# Minibinder design against a YaeQ family protein

The target is a YaeQ family protein from Gammaproteobacteria.

Target sequence: MAEKATIYKANIQLADMDRQVYGDYSLTIALHPSETHERMLVRILAFCYCAAENLVFTRGLSSVDEPDLWRKHDDGRILEWIEVGQPSVERLKKASSQAESVKVFAYGRGLDIWWKNNISAIASLPKVQVQCFGTGELQAACAGVEKTMNLSVSITENMVYLSTAEGNTYTLGLREMRDL

Starting binder sequence: MKTRAEELVEEFVEGLRKEVKAGLIDYKTVFKQLKKYLKSKGFLPSAPQLHLFFFNVIKLVKKIEKE

All structures and outcomes described here are predictions from a structural model, and none has been verified by experiment.

## Trial 1: A47M/I58P

A47M/I58P is predicted to bind far worse than the starting design, which remains the reference, the design that each trial modifies and is compared with. Both positions lie in the binder's third helix, where Ala47 rests against the target's Tyr161 and Ile58 only grazes the target's Ala15. The variant cannot be placed reliably on the target. Methionine may crowd the tyrosine, and proline, lacking a backbone NH, may disrupt the helix, but the trial does not separate these effects.

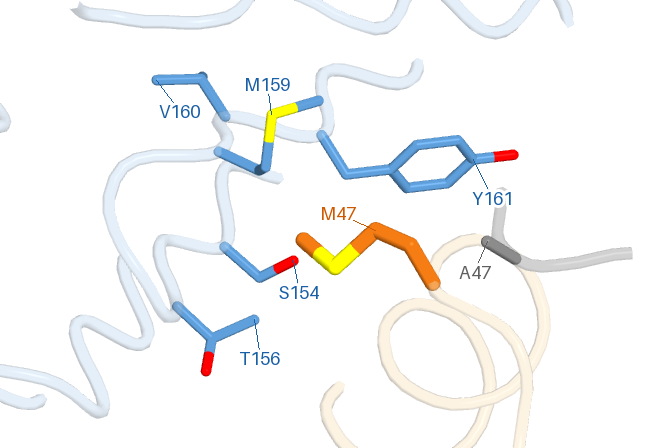
A47M near the target's Thr156, Met159 and Tyr161, with the old side chain in gray, the new one in orange and target residues in blue. In every panel, a dashed line is a polar contact in that particular model; the text goes by what most predictions agree on, which may be fewer bonds.

## Trial 2: V20I

Predicted binding is essentially unchanged by V20I, and the reference stays. Position 20 is in the binder's first helix, and neither valine nor the slightly larger isoleucine keeps a contact with the target.

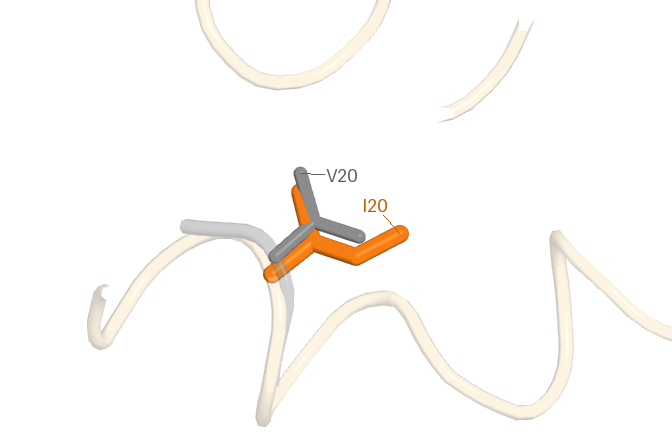
V20I, with no target residue close enough to be drawn.

## Trial 3: H51N

H51N ranks far worse and is dropped. In the reference, His51 of the binder's third helix hydrogen-bonds to the target's Ser154 and lies against both that serine and Tyr161. With asparagine, the model finds no dependable binding arrangement. Asparagine can also form hydrogen bonds, so the loss suggests that this site needs the reach or the flat ring of histidine as well as its polarity.

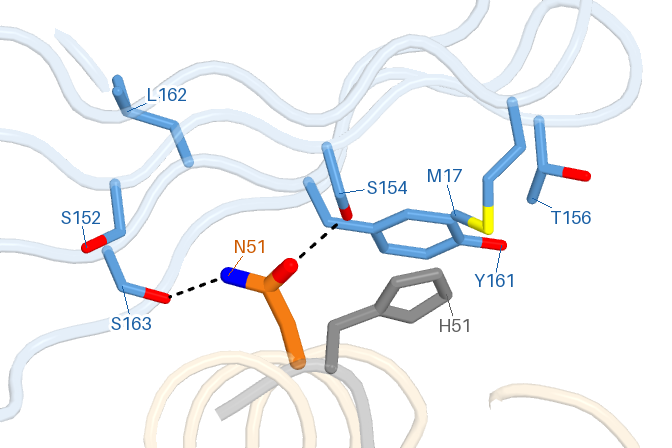
L-shaped or flat, the side chains of H51N are shown near the target's Ser154, Tyr161 and Ser163.

## Trial 4: L52M

With L52M, predicted affinity is about the same, so leucine stays. Leu52, in the binder's third helix, touches the target's Ser163 and Thr169, whereas methionine reaches only Thr169. The contact with Ser163 therefore seems to contribute little.

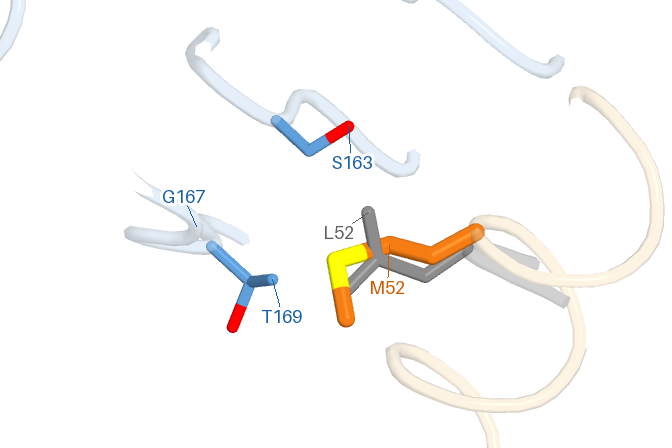
L52M with the target's Ser163, Gly167 and Thr169.

## Trial 5: Y27T

Y27T is predicted to diminish binding sharply and is not kept. Tyr27, in the binder's second helix, leans against the target's Tyr22, and with threonine in its place the binder's position becomes uncertain. A short, branched side chain probably cannot replace the broad surface that an aromatic ring offers to Tyr22.

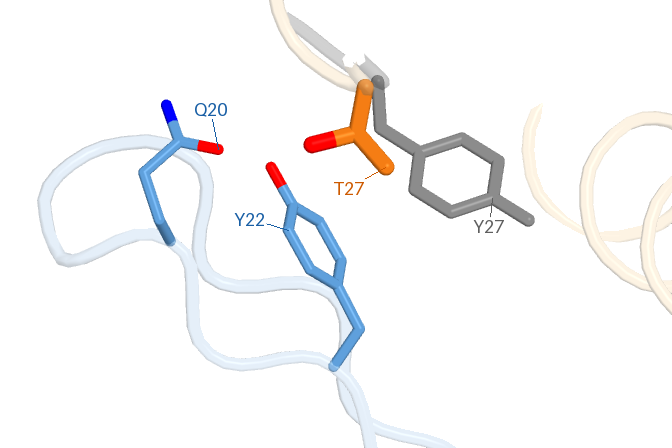
Y27T, with the variant laid onto the earlier design's pose, near the target's Gln20 and Tyr22.

## Trial 6: F55Y

Predicted binding is greatly reduced by F55Y, leaving the reference as it is. Phe55, in the binder's third helix, covers a patch of the target's strands formed by Gln13, Ala15, Ser152, Val153 and Ser154. Tyrosine adds only a hydroxyl, yet the variant has no well-defined placement. The ring likely fits so closely that the hydroxyl either clashes or is buried without a suitable partner.

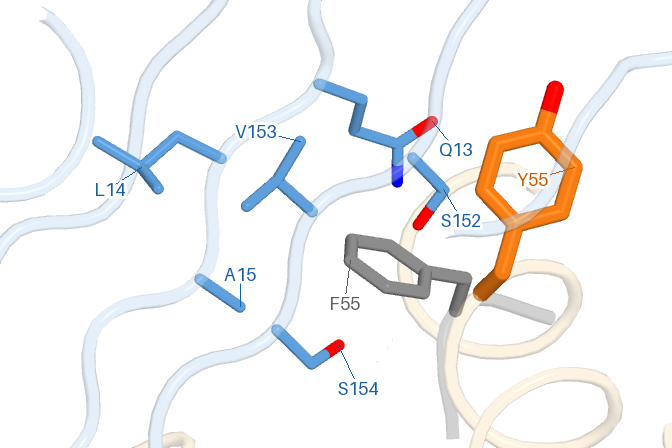
F55Y among the target's Gln13, Ala15, Ser152, Val153 and Ser154.

## Trial 7: Y27F

Y27F ranks about level with the reference and is not carried forward. Phenylalanine in the binder's second helix meets the target's Tyr22 just as tyrosine does. Taken with the large loss for threonine, this suggests that the ring is what matters at position 27 and that the hydroxyl is dispensable.

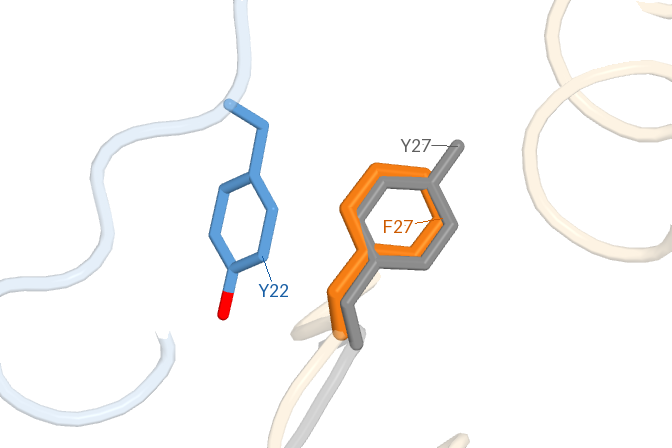
Y27F beside the target's Tyr22.

## Trial 8: K59N

K59N is predicted to bind better and becomes the reference. Lys59, one turn beyond Phe55 in the binder's third helix, has no lasting contact with the target, while asparagine forms a hydrogen bond to the target's Gln13. Its short amide can both donate and accept hydrogen bonds, which suits a glutamine partner. The gain plausibly comes from adding this bond beside the Phe55 patch with a side chain less flexible than lysine.

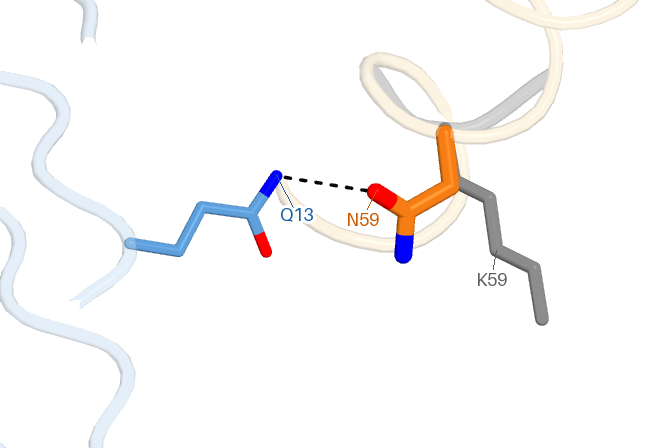
K59N beside the target's Gln13.

## Trial 9: Y27F/F55Q

Predicted affinity is lower for Y27F/F55Q, and neither edit is kept. The binder's Phe27 still meets the target's Tyr22. Gln55 hydrogen-bonds to the target's Gln13 and Ser154 and to the backbone of Val153, touches Ser152, and also bonds to Gln13 through its own backbone. However, the ring's contact with the target's Ala15 is gone, and the binder's His51 loses its hydrogen bond to Ser154.

Since Y27F alone makes little difference in trial 7, F55Q is the likely cause. The new polar contacts apparently do not make up for the lost ring and the lost histidine bond.

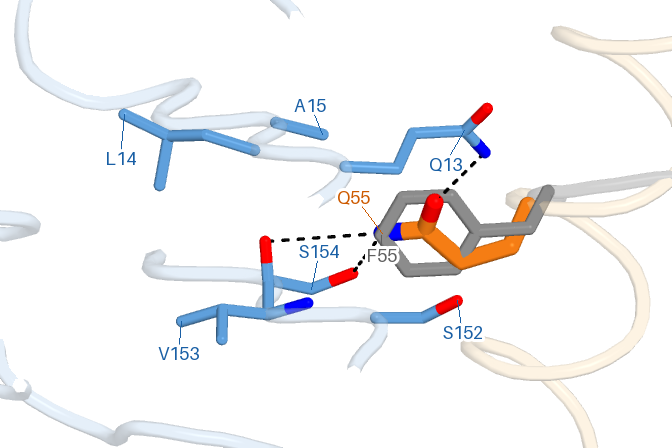
F55Q among the target's Gln13, Ser152, Val153 and Ser154.

## Trial 10: F43H

F43H is predicted to boost binding and joins K59N in the reference. Position 43 lies in the loop between the binder's second and third helices, and neither side chain holds a contact with the target, so the contacts do not explain the gain. A more polar ring might suit the loop better, but that is conjecture.

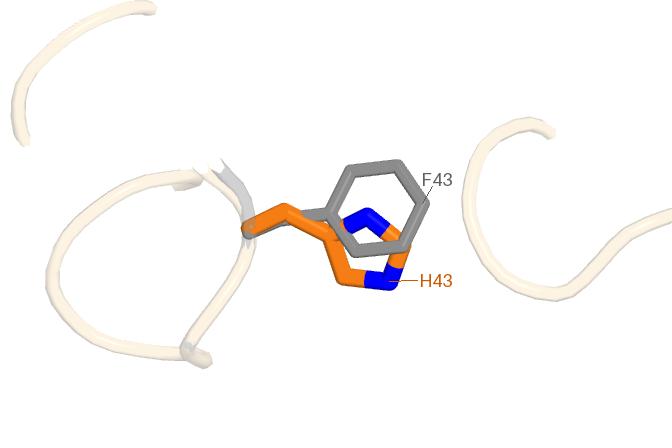
F43H, with no target residue near enough to show.

## Trial 11: F55L

F55L ranks worse, so phenylalanine stays. Leu55 still touches the target's Gln13 and Ser152, and its backbone hydrogen-bonds to Gln13, but the contacts with Ala15, Val153 and Ser154 disappear. The binder's Leu52 also parts from the target's Thr169. Hydrophobicity alone seems insufficient here, probably because the smaller, branched leucine cannot cover the strands as a flat ring does.

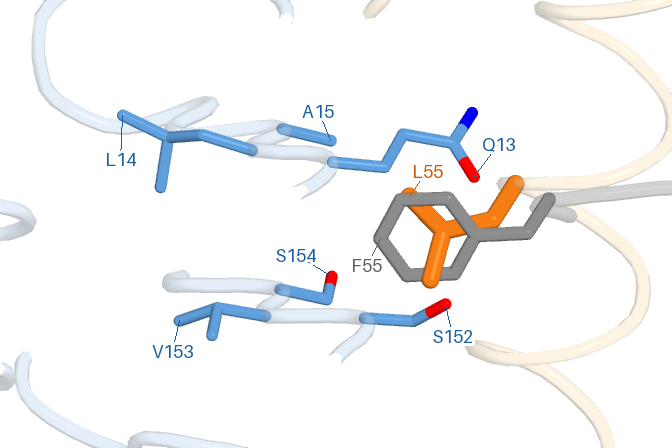
F55L among the target's Gln13, Ala15, Ser152, Val153 and Ser154.

## Trial 12: K18P

K18P leaves predicted binding about where it was and is not adopted. Neither residue engages the target from this position in the binder's first helix. Proline usually destabilizes a helix, so the neutral result should not be read as evidence that it is harmless to the fold.

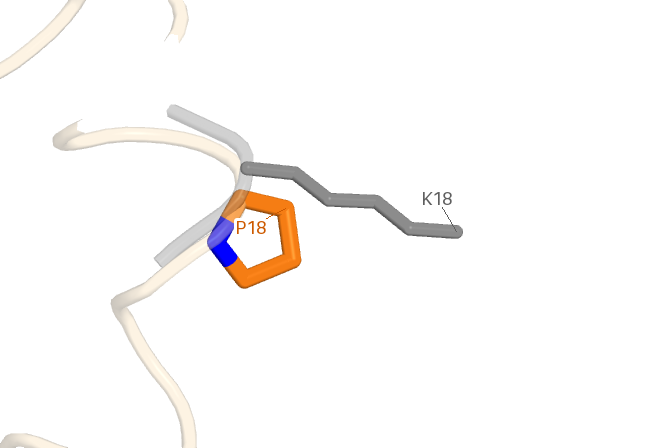
K18P, with no target residue within drawing range.

## Trial 13: P45V

For P45V, predicted affinity is similar to that of the reference, which stays. Position 45 is in the loop before the binder's third helix and makes no consistent contact with the target as either residue. Nearby, the binder's Leu52 loses its contacts with the target's Ser163 and Thr169 at no evident cost, another sign that they are secondary.

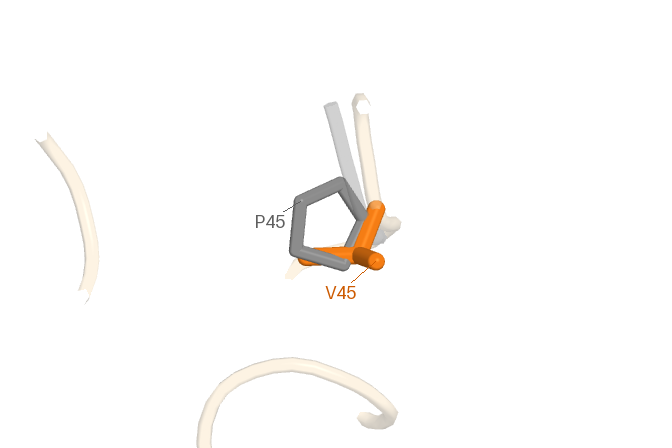
P45V, with no target residue close enough to appear.

## Trial 14: F55A/K62R

F55A/K62R is predicted to bind worse and is set aside. Both edits are in the binder's third helix. Ala55 gives up all the ring's contacts and has only a hydrogen bond from its backbone to the target's Gln13, while Arg62 preserves the salt bridge that lysine makes with the target's Asp24. The binder's Leu52 trades the target's Ser163 for Gly167, and its Ile58 comes against Gln13.

Removal of the ring is the more plausible cause, in keeping with the other variants at position 55. Neither edit is tested alone, however, so arginine may also play a part.

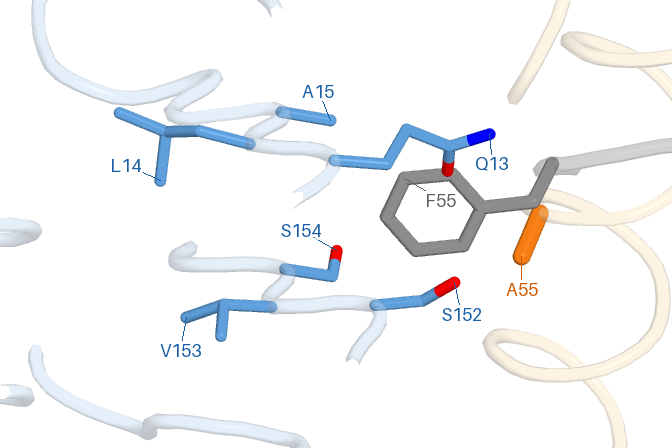
F55A among the target's Gln13, Ala15, Ser152, Val153 and Ser154.

## Trial 15: S40A/K63A

Predicted binding is improved by S40A/K63A, and both edits enter the reference. Position 40 is in the binder's second helix and position 63 in its third, and neither holds a contact with the target before or after. The binder's Leu52 even loses touch with the target's Ser163 and Thr169, so the contacts do not account for the gain. Alanine favors helices and may steady the fold, but neither edit can be credited individually.

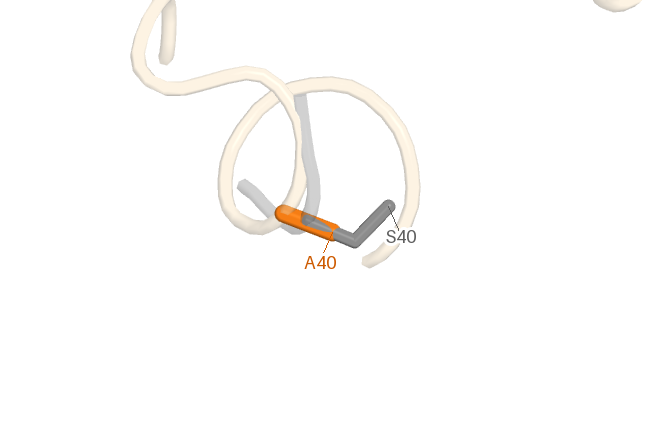
S40A, with no target residue near enough to be drawn.

## Trial 16: H51Y/N59S

H51Y/N59S ranks far worse, and the reference is retained. The edits replace the binder's His51, which bonds to the target's Ser154 and lies against Tyr161, and its Asn59, which bonds to the target's Gln13. The model cannot settle on a placement for this variant. Tyrosine may be too large for the histidine site, and serine may be too short to reach Gln13. The starting design docks without Asn59, and H51N alone is very damaging, so suspicion falls on H51Y, although the trial does not isolate it.

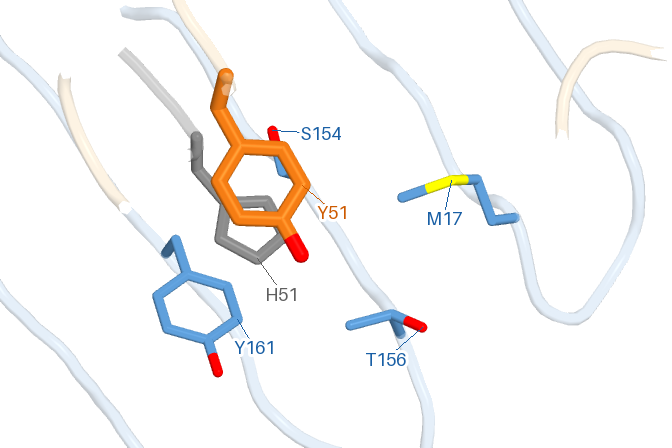
H51Y near the target's Met17, Ser154, Thr156 and Tyr161.

## The final design

The best design overall is the one from trial 15, carrying S40A/F43H/K59N/K63A. It ranks far better than the starting design, and its interface is predicted with confidence.

Final binder sequence: MKTRAEELVEEFVEGLRKEVKAGLIDYKTVFKQLKKYLKAKGHLPSAPQLHLFFFNVINLVKAIEKE

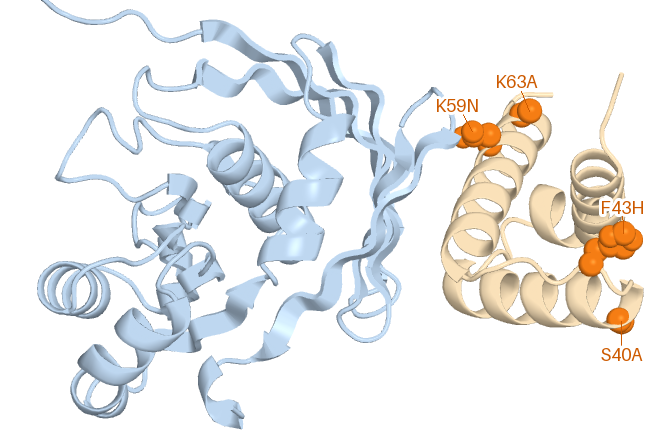
The whole final complex, with the target in pale blue, the binder in pale orange and the side chains that differ from the start as orange spheres.

## What this target wants from a binder

The predictions favor a helix laid across the target's strands and anchored by the binder's Phe55 and His51. Position 55 prefers an unsubstituted aromatic ring over the target's Gln13, Ala15 and Ser152 to Ser154, and every variant with tyrosine, glutamine, leucine or alanine there ranks worse. Position 51 prefers histidine, which combines a hydrogen bond to the target's Ser154 with ring contact to Tyr161. In the binder's second helix, position 27 needs an aromatic ring against the target's Tyr22, and tyrosine and phenylalanine serve about equally.

Polar contacts border this core. The binder's Asn59, bonded to the target's Gln13, is the only retained edit with a direct contact. The binder's Lys62 pairs with the target's Asp24, and its Asp26 bonds to the target's Gln20, though the value of these contacts is untested. The same holds for the binder's Lys28, Phe31 and Phe54, which surround the target's loop residue Met17, and for Ala47 and Pro48, which meet the target's Tyr161 and Thr169.

The binder's position 52 appears tolerant, and His43 and the Ala40/Ala63 pair are favored for reasons the contacts leave open. The predictions argue against changing the size of the rings at positions 51 and 55, removing the ring at 27, or combining a bulkier residue at 47 with proline at 58. They also warn that extra hydrogen bonds need not compensate for the loss of a well-fitted ring.